Q: What surface does this minibinder cover on its target, a bacterial tautomerase family protein?

The target is: MPDILVEVRGSWLEGKQSEFLDAVHRGVVEALATPADEPLARLIEHAAANYAIPHAAGDRFTRIEIVLFQGRSLEAKRDLYQAIVRNLEVFGVPPGDIKVVLIEIPSENVGFRGGKAACDVDLGYSLKV

The starting binder, 63 residues long, is: GEEEEYQFYLDLLRDLRKRDPGLFERTYRRVRAAAEEKKKDPDFRKKFRELYLFYETGEEAAQ

Modelled complex:
């Protein structure tokens, strides 16, 4: 359900791309208790010349954009940011080089399952945590 | 399938409880509070039952 986009500059992940995406997804599940559907997560490794990053950021700067349904608590969002920071530590990403942007949308703005609006579908386990 | 999804959640929660018990407890409290409004829904109870039991007891469901 949450759609995850991870953007990094260059190609420093060197074969660990899948593990990196898994680490981000685990943070989402840990903090938001989302269903364990297969993750919808993608990674863009921008050519260095095509990605201007914050002046003070290092080579492993990581931007994470997550599209999700509205209604999550601020407490859960704070936990999400911290969980991601912790889960990316093993990849050598400094906490200050991680930027998470949440894009909250109403369920009427998602179409899936053969063209149904998500607001018209019983999502079952979907909770506002 | 559903069984694989369930096992993924259990493995993740078991690991989280060891690595970050504070986050585990906070997420559990939020899940439980949200579930109070939905626990009358039969579809919710079926899908949530196994995770709810683990959150309550730390025990896995019978195989």
């Amino acid at each position: 359900m949450p759609d995850i986009l991870v953007e990094v500059r260059g190609s420093w992940l060197e074969g660990k791309q899948s593990e990196f995406l898994d680490a981000v997804h685990r943070g989402v599940v840990e903090a938001l208790a989302t269903p364990a559907d297969e993750p919808l997560a993608r990674l863009i490794e921008h050519a260095a010349a095509n990605y201007a990053i914050p002046h003070a950021a290092g080579d492993r700067f990581t931007r994470i954009e997550i599209v999700l349904f509205q209604g999550r608590s601020l407490e859960a969002k704070r936990d999400l940011y911290q969980a991601i920071v912790r889960n990316l530590e093993v990849f050598g990403v400094p906490p200050g080089d991680i930027k998470v942007v949440l894009i909250e949308i109403p369920s009427e703005n998602v179409g899936f399952r053969g063209g149904k609006a998500a607001c018209d579908v019983d999502l079952g386990y979907s909770l506002k945590v | 399938g559903e069984e694989e999804e369930y096992q993924f959640y259990l493995d993740l929660l078991r690991d989280l409880r060891k690595r970050d018990p504070g986050l585990f407890e906070r997420t559990y409290r939020r899940v439980r509070a949200a579930a109070e409004e939905k626990k009358k829904d039969p579809d919710f109870r079926k899908k949530f039952r196994e995770l709810y039991l683990f959150y309550e007891t730390g025990e896995e469901a019978a195989q």

A: It covers two target helices and nearby loops. Binder helix 1 lies along the target stretch from Arg26 to Asp37, helix 2 faces the target's acidic Glu75 and Asp79, and the following loop and helix 3 reach target Tyr125 and Leu127. All structures and outcomes here are computed predictions, with no measurements of binding behind them.

Q: The first round puts Phe48Lys into the binder. What happens?

A: Phe48, in the loop after helix 2, rests against target Leu127. Predicted binding is reduced, and the variant has no reliable placement. A charged chain may be a poor replacement for an aromatic ring here. The starting design remains the current lead.

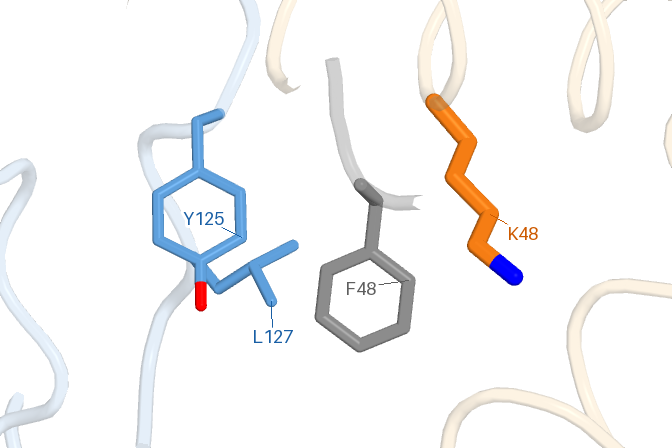
Phe48Lys is overlaid near target Tyr125 and Leu127, with the old side chain gray, the new one orange and target residues blue. The close-ups each come from a single predicted structure, whose polar contacts are dashed; the description keeps to bonds found in a majority of the models.

Q: What about Arg32Lys + Phe44Tyr + Lys47Asn?

A: Arg32 in helix 2 has no steady partner. In the loop, Phe44 touches target Leu127, and Lys47 grazes target Gly124 and Tyr125. The modelled interface improves, making this the current lead. The binder shifts: its Arg49 pairs with target Asp37, its Glu50 meets target Pro35 and its Phe54 meets target Ala33, while its Ala34 leaves target Leu127. The new side chains make little or no contact, so the benefit is probably indirect, and none can be singled out.

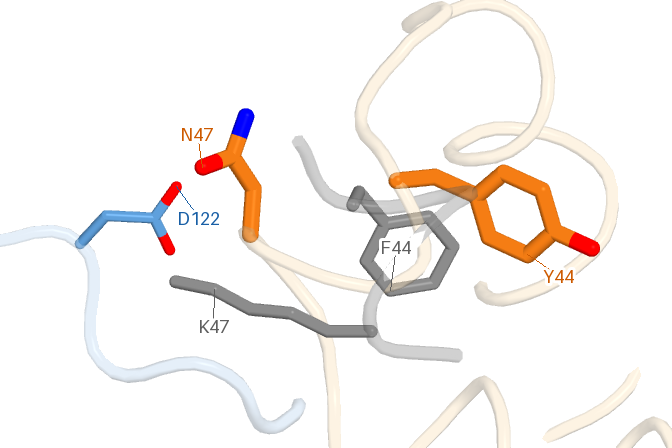
Lys47Asn and Phe44Tyr are shown with target Asp122.

Q: How does Glu5Gly + Arg26Gln + Phe54Gln fare?

A: Binder Glu5 sits against the like-charged target Asp37, binder Arg26 forms a salt bridge with target Asp79, and Phe54 covers target Ala33. Predicted affinity falls sharply, leaving no dependable pose. Losing the bridge and the ring may outweigh any relief from charge repulsion, and glycine could also loosen helix 1.

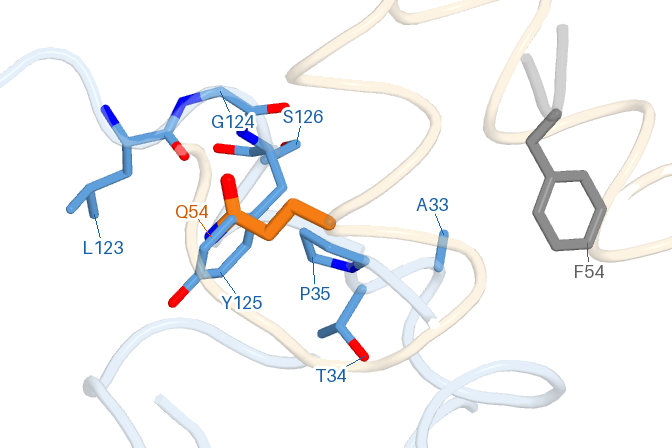
Phe54Gln is overlaid near target Ala33, Thr34, Pro35 and Tyr125.

Q: And Arg30Val + Phe48Ser + Glu50Met?

A: Arg30 in helix 2 bridges target Glu75 and Asp79, hydrogen-bonds to the backbone of target Ala31, and lies against target Ala76 and Val129. Phe48 now only brushes the target, and Glu50 touches target Pro35. This is a much poorer predicted binder, of uncertain position. Valine cannot make arginine's polar contacts, which is a plausible cause, though the other substitutions may contribute.

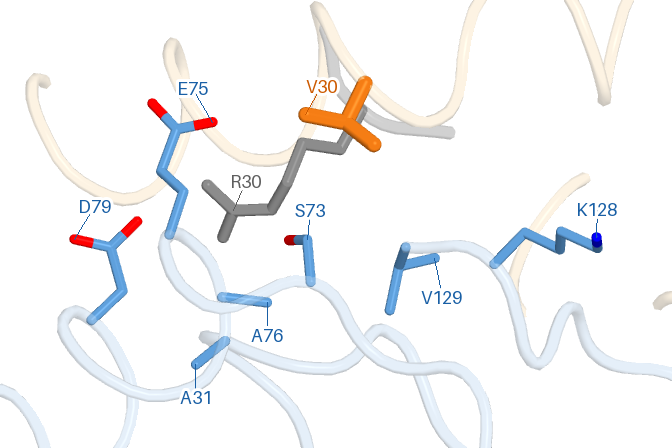
Arg30Val is overlaid among target Ala31, Glu75, Ala76, Asp79 and Val129.

Q: What does Arg29Lys do alone?

A: Arg29, also in helix 2, forms a salt bridge with target Glu75. The variant is predicted to bind worse, and its contacts cannot be read with confidence. Since lysine keeps the charge, arginine's reach or its broad hydrogen-bonding tip probably matters.

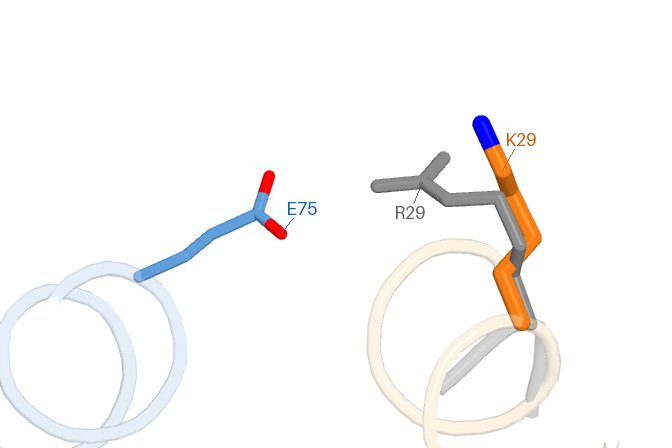
Arg29Lys appears beside target Glu75.

Q: What comes of Leu23His + Arg30Lys + Glu50Val?

A: Leu23 in helix 2 nestles against target Ala31 and Asp79, Arg30 holds the target's two acids, and Glu50 meets target Pro35. The modelled interface deteriorates, with no settled arrangement. Lysine may not reproduce arginine's network, and histidine may fit leucine's place poorly, but the effects are not separable.

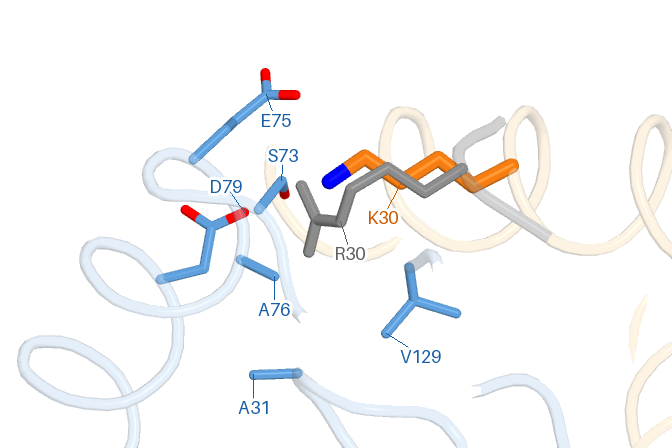
Arg30Lys is overlaid near target Ala31, Glu75 and Asp79.

Q: How about Arg19Gln + Phe48Ala + Phe54Asp?

A: Arg19, at the end of helix 1, pairs with target Glu30 and makes a backbone hydrogen bond with the like-charged target Arg86. Phe48 skims target Asp122 and Gly124, and Phe54 contacts target Ala33. Predicted binding is greatly reduced, and no trustworthy pose emerges. Removing a salt bridge and two rings could cost both contacts and stability of the fold.

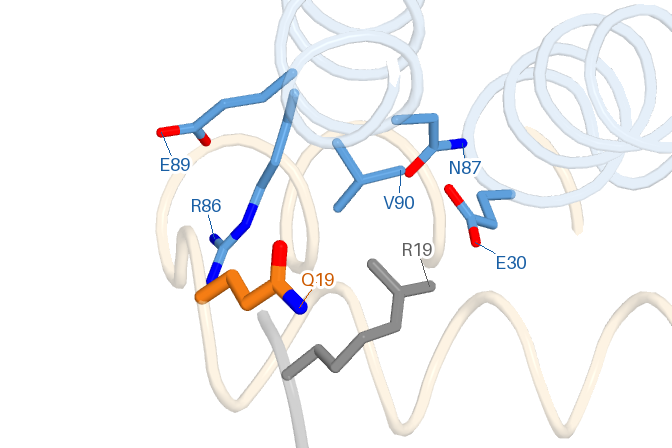
Arg19Gln is overlaid near target Glu30, Arg86 and Asn87.

Q: What is the effect of Asp20His?

A: Asp20, in the turn between the binder's first two helices, forms a salt bridge with target Arg86. Predicted affinity falls. Histidine's contacts are uncertain, but it lacks the negative charge that presumably suits this spot.

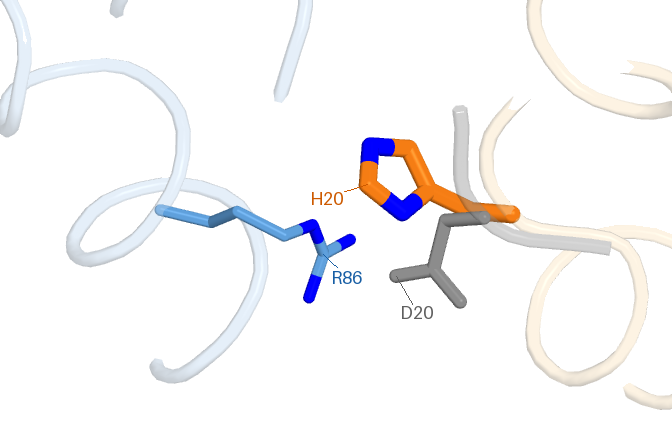
Asp20His is shown with target Arg86.

Q: And Arg30Met by itself?

A: Arg30 ties helix 2 to target Glu75, Asp79 and the Ala31 backbone. The variant is predicted to bind far worse and cannot be placed reliably. Methionine is long and flexible but has no charge or side-chain hydrogen-bond donor, suggesting that filling the space is not enough.

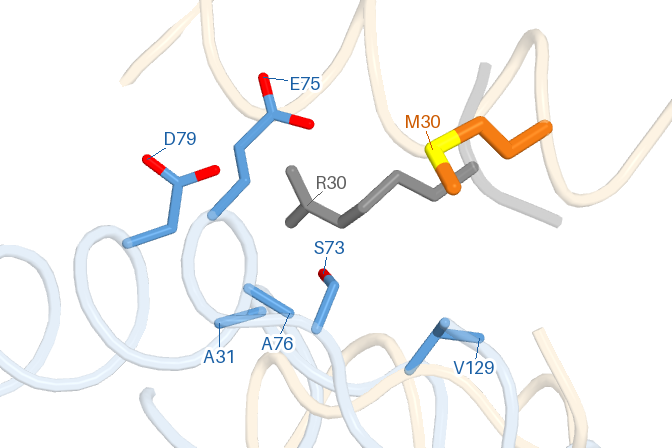
Arg30Met is overlaid among target Ala31, Glu75, Ala76 and Asp79.

Q: What happens with Thr27Arg?

A: Thr27 in helix 2 hydrogen-bonds to the backbone of target Glu30. The result is a poorer predicted binder, without a clear pose. Threonine's short reach implies a close approach between the chains, where arginine may be too bulky.

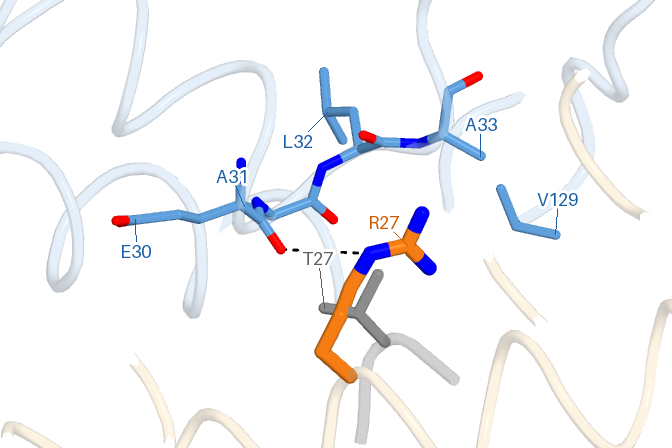
Thr27Arg appears with target Glu30, Ala31, Ala33 and Val129.

Q: How does Arg30Leu compare with the current lead?

A: Besides its polar bonds, Arg30 leans on target Ala76 and Val129. The modelled interface deteriorates badly, and the new contacts are unresolved. Leucine could offer nonpolar contact, but as with methionine, that seems unable to replace the salt bridges and hydrogen bond.

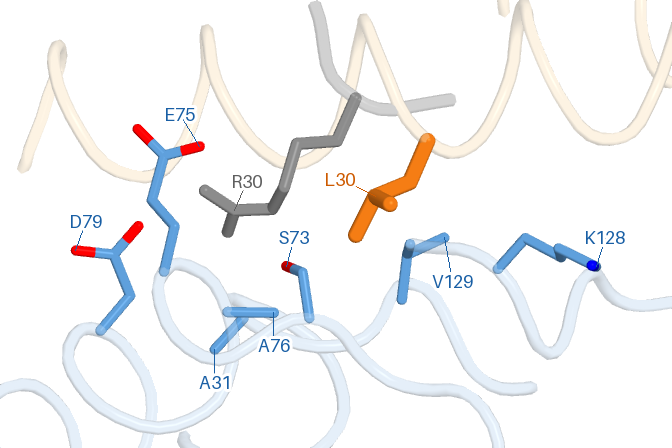
Arg30Leu is overlaid near target Glu75, Ala76, Asp79 and Val129.

Q: What about Glu50Phe?

A: Glu50 in helix 3 lies against target Pro35. Predicted affinity rises substantially, and this becomes the current lead. Phe50 touches both target Pro35 and Gly124, and the backbones of binder Phe50 and Leu51 hydrogen-bond to the backbone of that glycine. Binder Glu5 and Arg49 lose their contacts with target Asp37. The ring probably suits proline's nonpolar face better than an acid does and helps seat helix 3 against the target loop.

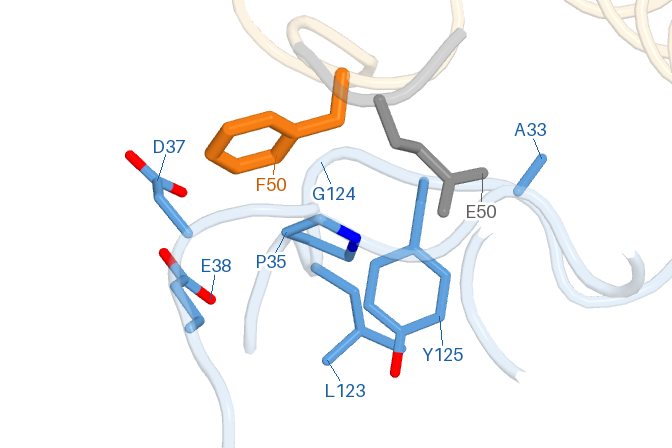
Glu50Phe is shown among target Ala33, Pro35, Gly124 and Tyr125.

Q: Where does Leu12Phe + Asp20Asn + Phe54Ile take it?

A: Leu12 in helix 1 touches target Val29, Asp20 rests on target Arg86, and Phe54 spans target Val29, Ala33 and Thr34. Predicted binding is strongly reduced. Phe12 reaches target Val29 and Glu30, but Asn20 and Ile54 only graze target Arg86 and Ala33 respectively, and binder Arg30 loses its hydrogen bond to target Ala31. Those weakened contacts are the likelier cause, though no substitution is isolated.

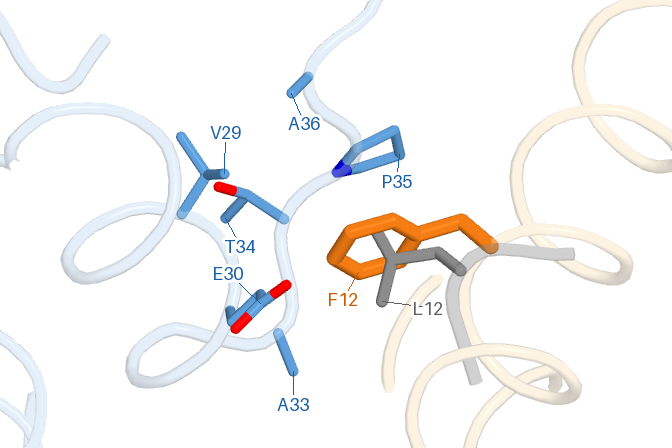
Leu12Phe is overlaid near target Val29, Glu30 and Ala36.

Q: And Leu16Met + Phe50Leu + Leu51Arg?

A: Leu16 in helix 1 contacts target Glu30. Phe50 and Leu51 sit on target Pro35 and Ser126 respectively, and both bond to the backbone of target Gly124. This variant is predicted to bind much worse, with no convincing placement. Shrinking the ring and adding a charge next door may unseat helix 3, while methionine's part is unknown.

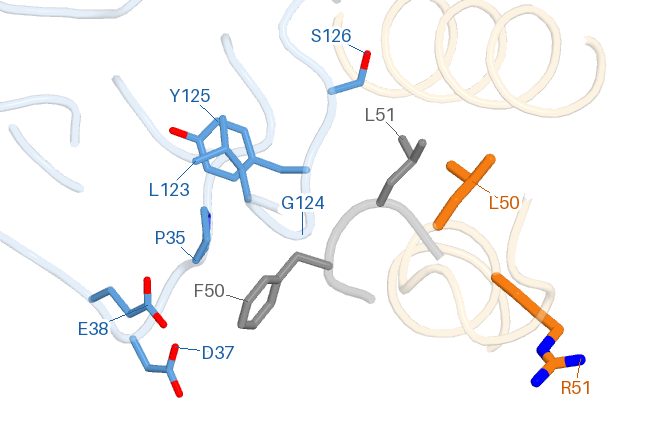
Phe50Leu and Leu51Arg are overlaid near target Pro35, Gly124 and Ser126.

Q: What does Phe8His + Leu16Ile + Val31Glu give?

A: In helix 1, Phe8 covers target Ala36 and Leu16 meets target Glu30. Val31 in helix 2 lightly touches target Ala33 and Val129. Predicted affinity drops steeply, and the pose is uncertain. Polar side chains facing nonpolar target residues could be responsible, as could isoleucine's different branching.

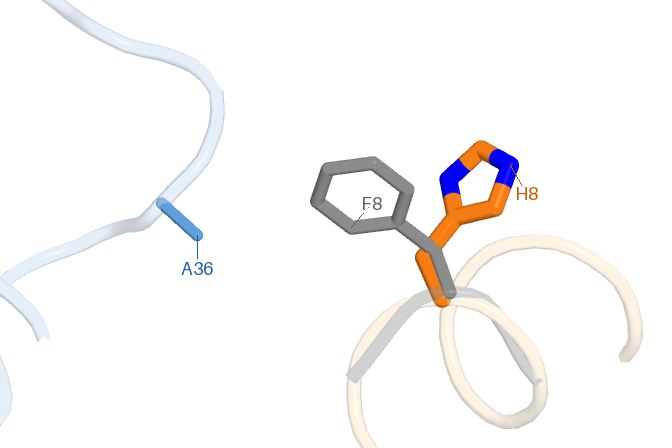
Phe8His is overlaid beside target Ala36.

Q: How does Leu12Phe + Arg45Lys + Phe48Tyr fare?

A: Leu12 contacts target Val29. In the loop, Arg45 has no lasting partner and Phe48 skims target Gly124 and Tyr125. Predicted binding is improved, and all three substitutions are kept. Phe12 spreads across target Arg26, Val29 and Glu30, while Lys45 and Tyr48 stay peripheral. Binder Val31 settles on target Val129 and binder Phe50 on target Tyr125, though binder Asn47 loses contact with target Asp122. The broader ring at position 12 may help, but it also appears in a much poorer variant and is never tested alone.

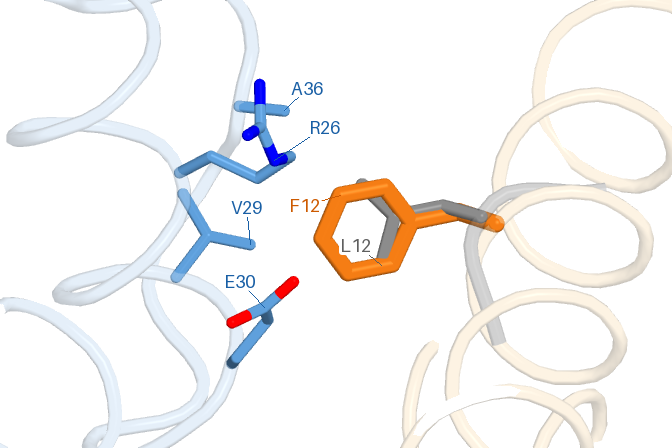
Leu12Phe appears with target Arg26, Val29, Glu30 and Ala36.

Q: Which design is best overall?

A: The current lead, carrying Leu12Phe + Arg32Lys + Phe44Tyr + Arg45Lys + Lys47Asn + Phe48Tyr + Glu50Phe. It has a confidently modelled interface and is predicted to bind far better than the start.

Its sequence is: GEEEEYQFYLDFLRDLRKRDPGLFERTYRRVKAAAEEKKKDPDYKKNYRFLYLFYETGEEAAQ

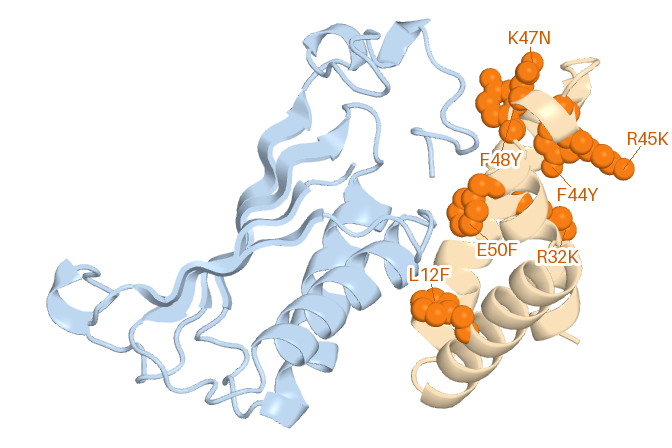
The whole final complex shows the target in pale blue and the binder in pale orange, with side chains that differ from the start as orange spheres.

Q: So what does this target want from a binder?

A: The predictions favor matched charges along the target's helices. Arginines at binder positions 29 and 30 face target Glu75, with Arg30 also reaching target Asp79, and binder Asp20 faces target Arg86. A small hydrogen-bonding threonine at binder position 27 meets the target backbone. Single substitutions support each of these, whereas the salt bridges of binder Arg19 and Arg26 are tested only in combinations.

They also favor aromatic and nonpolar side chains over the target stretch from Val29 to Ala36. The clearest case is binder Phe50 on target Pro35, with its backbone and that of Leu51 bonded to target Gly124. Binder Phe8, Phe12 and Phe54 fit the pattern on less direct evidence.

The changes to avoid, by these predictions, are a nonpolar residue at binder position 30, lysine at 29 or in place of the ring at 48, arginine at 27, and loss of the acid at 20.